The starting design is a nanobody of 114 residues, modelled against a YecA family protein from Ignavibacteriota. Every structure and binding outcome here comes from computation, and none has been measured.

Target: MNTPLTLEDRLALAERMDDLMDEVDAGWSVPVMEGFFMALALAPEPPDVSAWIGEAVPTASLTPEEATSLTSLVMQLHTDVHDFLHNEDSEWVPLFAHTEPMDTALTALGFVQGMEHFAKVQWKMFTKEHAKTASTIRTVADYALEDGKVSADQFEIAEKKFMECVFEVVAFG

Starting nanobody: QVQLVESGGGLVQAGGSLRLSCAASGSDLSSFYAGWYRQAPGKQRELVAAIFMGTFISYADSVKGRFTLSRDNAKNTVYLQMNSLKPEDTAVYYCNVYASSSYWGQGTQVTVSS

Here is the predicted structure of the unmutated complex.
């Protein structure tokens, strides 16, 4: 049985992935991974792991030992997020709950992009039938674009509702 | 510190083609998200095409089959090949890249005459 990553494990992973993005222009941030993995957990036909793992973990830039270690951690995170969305008894929370509000925006961006790519029909139907909830999720994601179209006040209100809105998508099925 | 240089816009007849380029300068681009948006007069900015997490490409329904997004990491550049252009494609096209922060280009005008 694999044990869920601890908060310390996830913070250390997040720091290492951010360092890799700076060092070799590759790899994904953990907040983005978590949002993407939420979308995969909802997708009727999620991609095979081989389609994305090489972009998430830039193994060619790593020793074999570190590549194996980071890949194992990312795969466990993928499982932890899936279990979080599908098991009501989970005490897991997204990493942004322990960091900063911009990480919520990044998680929302990963979620929206994952939904649009791998759950497009479901997302389109949800957006039509639950437009306000979908707009709230989109507002949080759009804040990450930093184009000034989402004010700090709008973001603050929307980001506090983000996970409630995600669970509405989960319930929509 | 990161600057995006857009090029390739202009005037073209309907049915024609243009290739937009967005080159990053100032530092190496580390990106999980890069894309093209467009804004026509009096309309909201809309997503045209994006590459997400390095590998996943999506397109607006209105451009599928006509536009192709690509990225050349060695040149730190994102491209939008626009074929079979229509007058309704007329807009200012903006490059957007997310790395450690979000960066936007200044926009390039595309005008498609009938």
């Amino acid at each position: 049985m694999n044990t869920p990553l601890t908060l310390e494990d996830r913070l250390a992973l997040a720091e290492r992935m951010d360092d890799l993005m700076d060092e070799v222009d590759a790899g994904w941030s953990v907040p983005v991974m978590e949002g993407f993995f939420m979308a995969l957990a909802l997708a009727p036909e999620p991609p095979d792991v081989s389609a994305w793992i090489g972009e998430a973990v830039p193994t060619a830039s790593l020793t074999p030992e570190e590549a194996t270690s980071l890949t194992s951690l990312v795969m466990q995170l993928h499982t932890d997020v899936h279990d979080f969305l599908h098991n009501e008894d989970s005490e897991w929370v997204p990493l942004f709950a322990h960091t900063e509000p911009m990480d919520t925006a990044l998680t929302a961006l990963g979620f929206v992009q994952g939904m649009e790519h791998f759950a497009k029909v479901q997302w389109k139907m949800f957006t039509k039938e639950h437009a306000k909830t979908a707009s709230t999720i989109r507002t949080v994601a759009d804040y990450a674009l930093e184009d000034g179209k989402v004010s700090a006040d709008q973001f603050e209100i929307a980001e506090k509702k983000f996970m409630e809105c995600v669970f509405e998508v989960v319930a929509f099925g | 510190q990161v600057q995006l240089v857009e090029s390739g816009g202009g005037l073209v007849q309907a049915g024609g083609s243009l290739r937009l380029s967005c080159a990053a300068s100032g530092s190496d681009l580390s990106s999980f998200y890069a894309g093209w948006y467009r804004q026509a007069p009096g309309k909201q900015r809309e997503l045209v095409a994006a590459i997400f997490m390095g590998t996943f490409i999506s397109y607006a329904d209105s451009v599928k089959g006509r536009f192709t997004l690509s990225r050349d990491n060695a040149k730190n550049t994102v491209y939008l090949q626009m074929n079979s252009l229509k007058p309704e494609d007329t807009a200012v096209y903006y490059c957007n890249v997310y790395a450690s922060s979000s960066y936007w280009g200044q926009g390039t005008q595309v005008t498609v005459s009938s």

Numbering is sequential along each chain rather than by an antibody scheme. The binder's Phe32, in CDR1, rests on the target's helical Val32, Leu106 and Leu109. From CDR2, Phe52 meets Gly110 and Gln113, while Met53 and Phe56 lie against the target's Trp28 and Phe36. The binder's Ser102 and Trp104 hydrogen-bond to the backbone of the target's Leu145, and its Asp28 and Lys64 sit near like charges, Asp25 and Lys120. Each mutant is compared with the incumbent, the best design so far.

The first mutant is F32G/F56L/N96S. Besides Phe32, it replaces Phe56, which lies against the target's Trp28, Phe36, Trp52, His117 and Phe118, and Asn96, which grazes Leu145. These substitutions are predicted to impair binding severely. No reliable pose emerges, plausibly because two rings that cover hydrophobic surface are lost together.

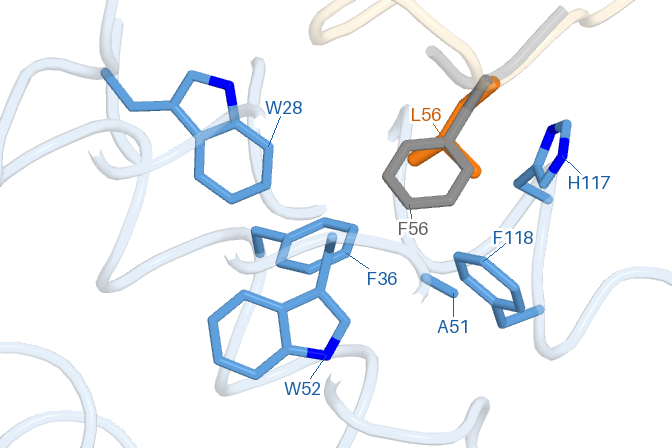
F56L is shown near the target's Trp28, Phe36, Trp52, His117 and Phe118, with the old side chain gray, the new one orange and target residues blue. Each close-up shows one of several predicted models, with close polar atoms joined by dashes; a bond that most other predictions lack is treated as absent in the text.

F52I/F56L/S58T alters CDR2 at Phe52, Phe56 and Ser58, which lightly touches the target's Gln113 and His117. If the binder takes on this set, its engagement will likely be greatly impaired. The model cannot place it with confidence. Branched aliphatic side chains may be poor substitutes for flat rings, though no substitution is isolated.

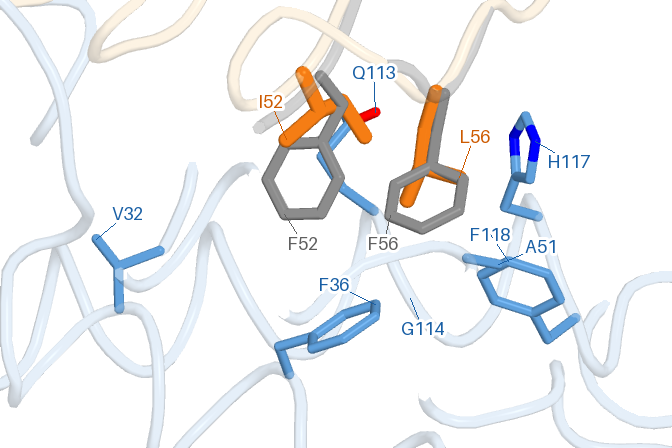
F56L and F52I are overlaid on the earlier pose, near the target's Phe36, Gln113, His117 and Phe118.

In S30H/G54S/S102N, the original Ser30 brushes the target's Met21 and Asp25, Gly54 brushes Glu55, and Ser102 contacts Leu145 and Glu146. The mutant is predicted to fall far short of the incumbent and has no dependable pose. All the replacements are larger, so crowding is one possible cause.

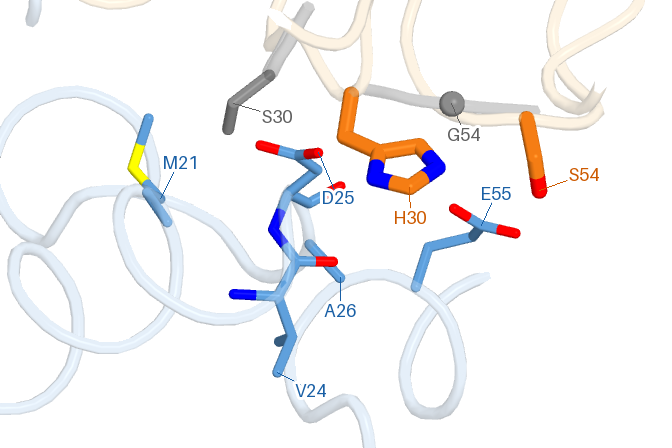
S30H and G54S are overlaid on the earlier pose, near the target's Met21, Asp25 and Glu55.

D28G/L29I/Y33L changes CDR1, where Asp28 faces the target's Asp25, Leu29 skims that same residue, and Tyr33 leans on Leu145. The set is predicted to strengthen binding and becomes the incumbent. Gly28 makes a backbone hydrogen bond to Asp25, while Ile29 and Leu33 touch the target only lightly and Ser102 loses Glu146. Trading charge repulsion for a hydrogen bond is a plausible reason, but the credit belongs to the set.

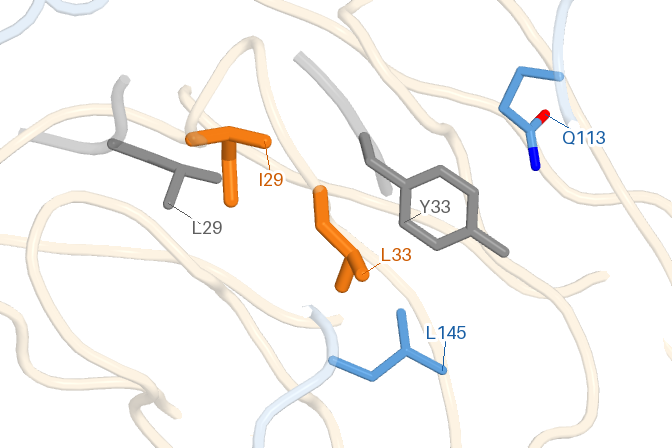
Y33L and L29I are shown with the target's Gln113 and Leu145.

F32Y adds a hydroxyl to the ring seated on the target's Val32, Leu106 and Leu109. The computed call is unfavorable. Tyr32 keeps Val32 but leaves both leucines for Met21, Trp28 and Ser29, hydrogen-bonding to the last. Contacts shift elsewhere too, including a new salt bridge from the binder's Arg71 to Glu55. The polar gains apparently fail to repay the lost hydrophobic packing.

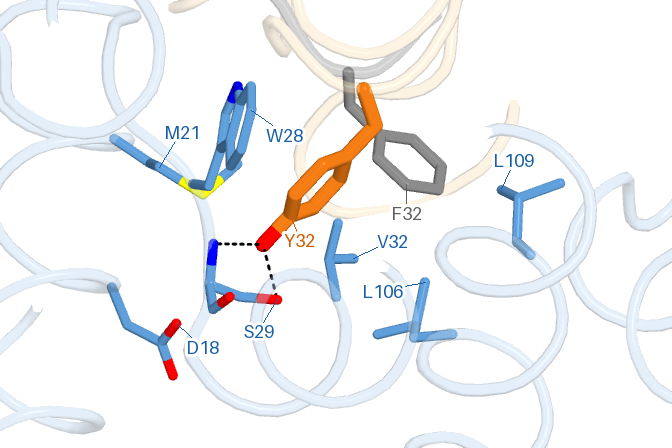
F32Y is shown among the target's Met21, Trp28, Ser29, Val32, Leu106 and Leu109.

G28A/I29L/S31G concerns residues around the target's Asp25, which Gly28 hydrogen-bonds and Ile29 and Ser31 brush. In silico, this set should lower affinity. Ala28 and Gly31 merely graze Asp25, and Leu29 has no steady contact. The lost hydrogen bond may matter, since glycine allows backbone shapes that alanine resists.

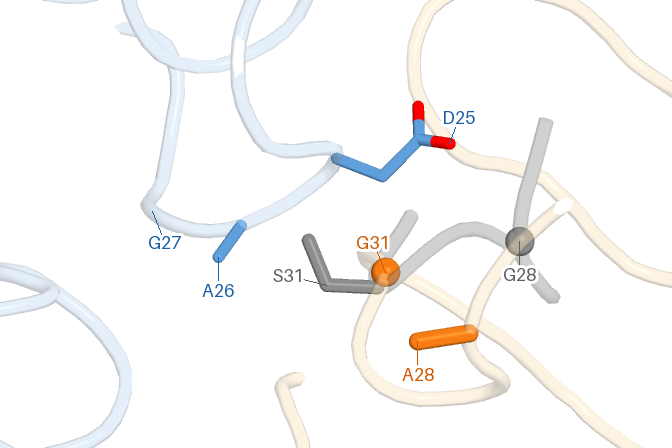
S31G and G28A are shown beside the target's Asp25, Ala26 and Gly27.

F52N replaces a ring that, in the incumbent, lies against the target's Leu109, Gln113 and Leu145. This substitution is predicted to impair binding severely, and no convincing pose remains. As a lone change, it is good evidence that a small polar amide cannot do the ring's job between these leucines.

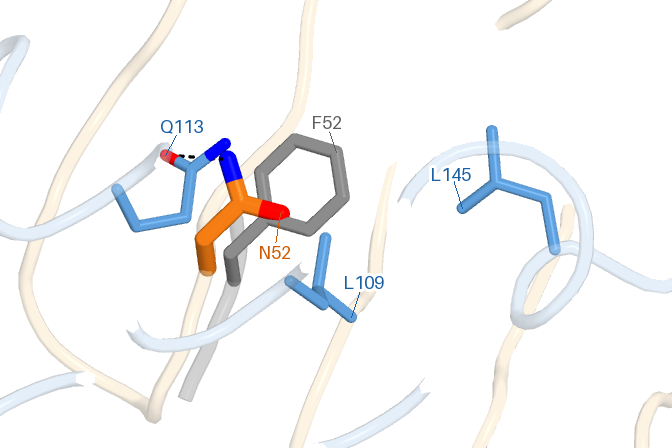
F52N is shown with the target's Leu109, Gln113 and Leu145.

S58Q lengthens a serine in faint contact with the target's Gln113, Glu116 and His117. With it, engagement will likely be impaired. Gln58 does hydrogen-bond to Gln113 and Glu116, so the contacts do not explain the loss. Such bonds may simply not repay the cost of immobilizing a flexible side chain and displacing water.

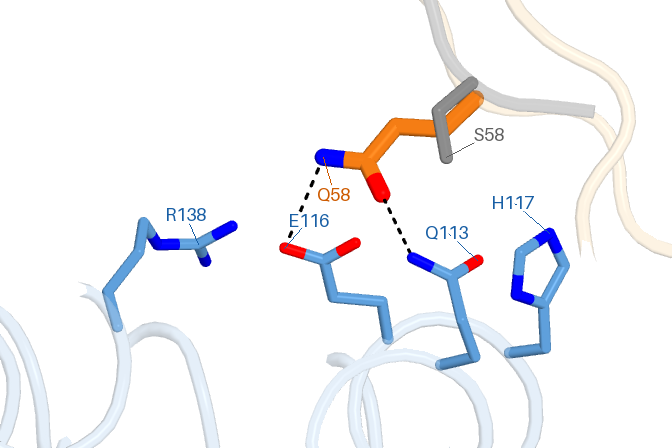
S58Q is shown with the target's Gln113, Glu116, His117 and Arg138.

S58A instead removes the hydroxyl from that serine. The mutant is predicted to underperform the incumbent by a wide margin and has no trustworthy pose. The serine's light contacts hardly account for this, but both single substitutions suggest that a small polar residue suits the position.

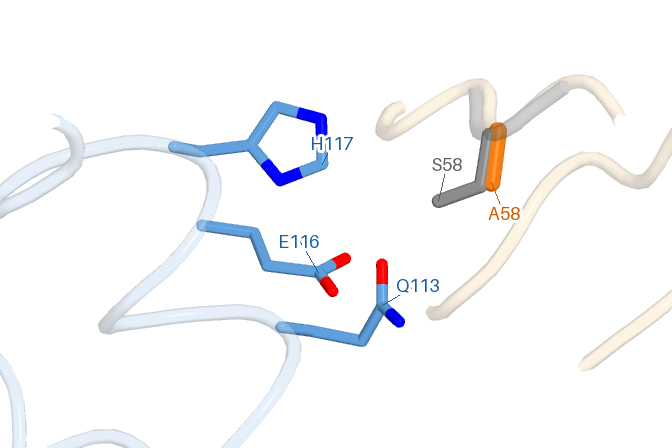
S58A is shown with the target's Gln113, Glu116 and His117.

S27V changes a CDR1 serine that skims the target's Asp25. It is predicted to strengthen binding greatly and joins D28G/L29I/Y33L in the incumbent. Val27 still only skims Asp25, while the binder's Ala99 gains contact with that residue and Trp104 loses Asp147. The effect may be indirect, with branched valine steadying the loop, as the contacts alone do not explain its size.

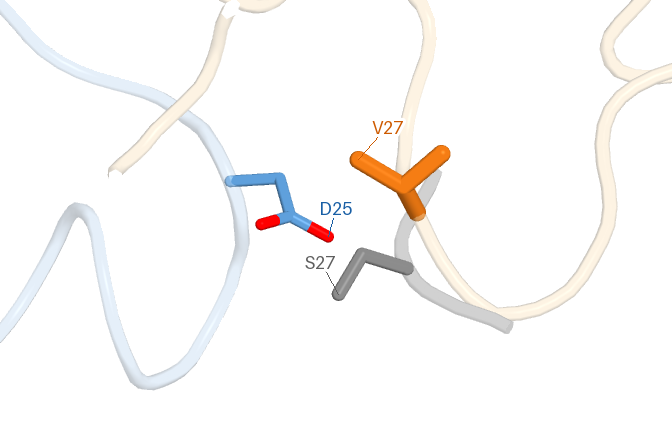
S27V is shown beside the target's Asp25.

F32D/F56P/S58Y replaces Phe32 on the leucine patch, Phe56 against the target's Trp28, Phe36, Gln113, His117 and Phe118, and neighboring Ser58. The computed call is strongly unfavorable, with no credible pose. A carboxylate on hydrophobic surface, a backbone-constraining proline and added bulk at position 58 could each contribute.

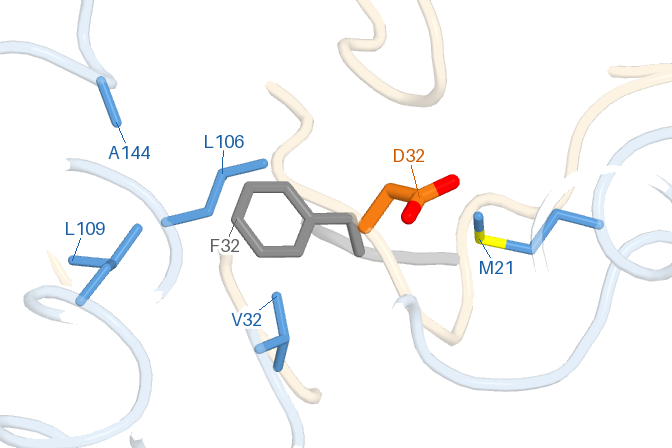
F32D is shown with the target's Met21, Val32, Leu106, Leu109 and Ala144.

G26S/F32L/G54V alters Phe32 along with glycines that brush the target's Asp25 and Glu55, respectively. In silico, it should lower affinity sharply, and its placement is uncertain. Leucine stays hydrophobic but may fill the site less well, while replacing glycines can strain loops.

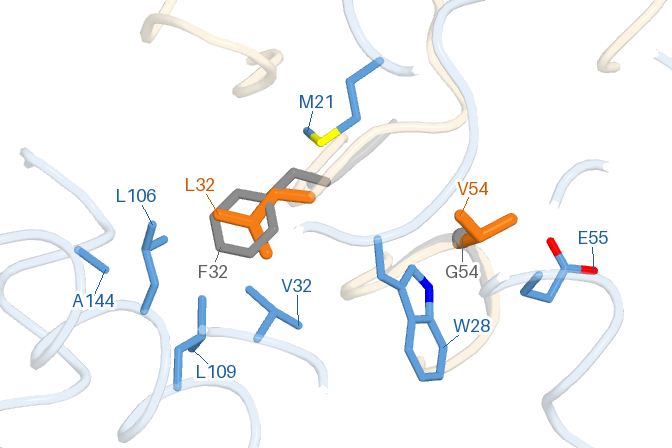
F32L and G54V are shown with the target's Trp28, Val32, Glu55, Leu106 and Leu109.

In V27K/S31Y/Y98N, the original Val27 and Ser31 lightly touch the target's Asp25, while Tyr98 in CDR3 rests on Leu145 and Glu146 and hydrogen-bonds to the latter. The set is predicted to impair binding severely and yields no reliable pose. Losing the valine or the tyrosine's packing could be responsible, and a lysine near Asp25 appears insufficient to compensate.

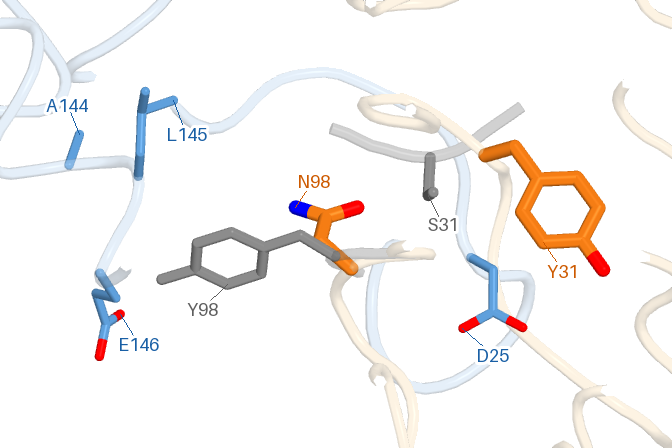
Y98N and S31Y are overlaid on the earlier pose, near the target's Asp25, Ala144, Leu145 and Glu146.

F32K/G54W/T55D changes Phe32 together with Gly54 and Thr55, which respectively graze and rest on the target's Glu55. Engagement will likely be greatly impaired, and the model finds no convincing arrangement. In the incumbent's pose, lysine would bring charge to the leucine patch, tryptophan could crowd CDR2, and aspartate would face a like charge.

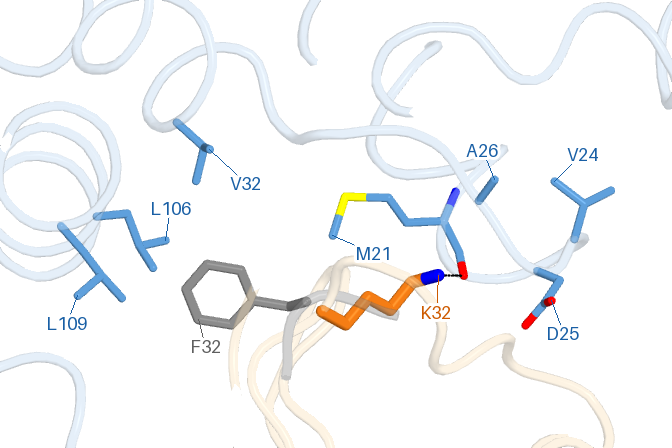
F32K is shown with the target's Met21, Asp25, Val32, Leu106 and Leu109.

V27T/F52I/F56S replaces Val27, beside the target's Asp25, and the CDR2 rings that lie against Leu109, Leu145, Trp28 and Phe36. It is predicted to fall far below the incumbent, with no dependable pose. Threonine keeps valine's shape, so the lost rings are the likelier cause, although the effects cannot be separated.

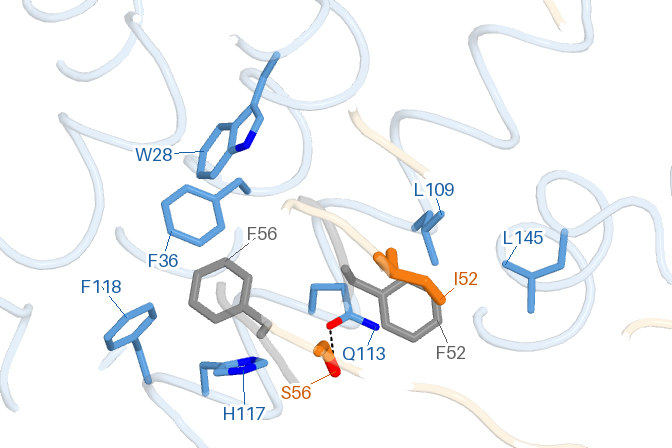
F56S and F52I are shown with the target's Trp28, Phe36, Leu109, Gln113, His117, Phe118 and Leu145.

The best design overall carries S27V/D28G/L29I/Y33L. It is predicted to bind far better than the start, with a moderately confident interface.

Final nanobody: QVQLVESGGGLVQAGGSLRLSCAASGVGISSFLAGWYRQAPGKQRELVAAIFMGTFISYADSVKGRFTLSRDNAKNTVYLQMNSLKPEDTAVYYCNVYASSSYWGQGTQVTVSS

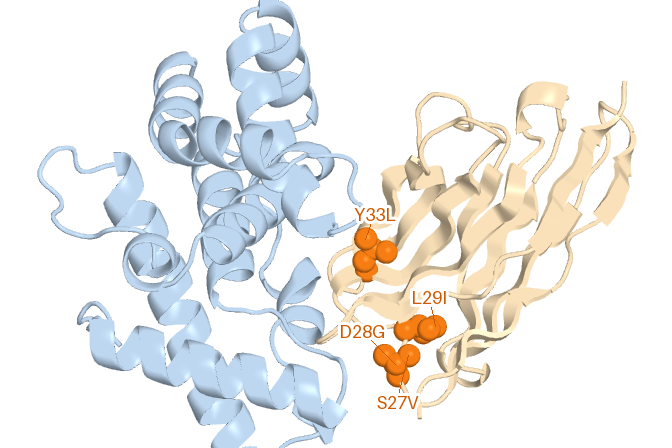
The whole final complex is shown with the target pale blue, the binder pale orange and the side chains that differ from the start as orange spheres.

For this target, the predictions favor a hydrophobic core built from the binder's Phe32 on Val32, Leu106 and Leu109, its Phe52 on Leu109, Gln113 and Leu145, and its Met53 and Phe56 against Trp28 and Phe36. Single substitutions support phenylalanine at positions 32 and 52, whereas Phe56 is only ever changed in combination and Met53 is untested.

Around that core, the modelled interface pairs the target's acidic residues with uncharged partners. The binder's Gly28 hydrogen-bonds to Asp25, Ser100 to Asp22, Tyr98 to Glu146 and Tyr37 to Asp147. The predictions also favor valine at binder position 27 and serine at 58. They argue against polar or charged replacements for the core rings and, more tentatively, against acidic side chains facing Asp25 or Glu55 and added bulk at Gly54. Extra hydrogen bonds are no guarantee of predicted gain, especially when they cost hydrophobic packing.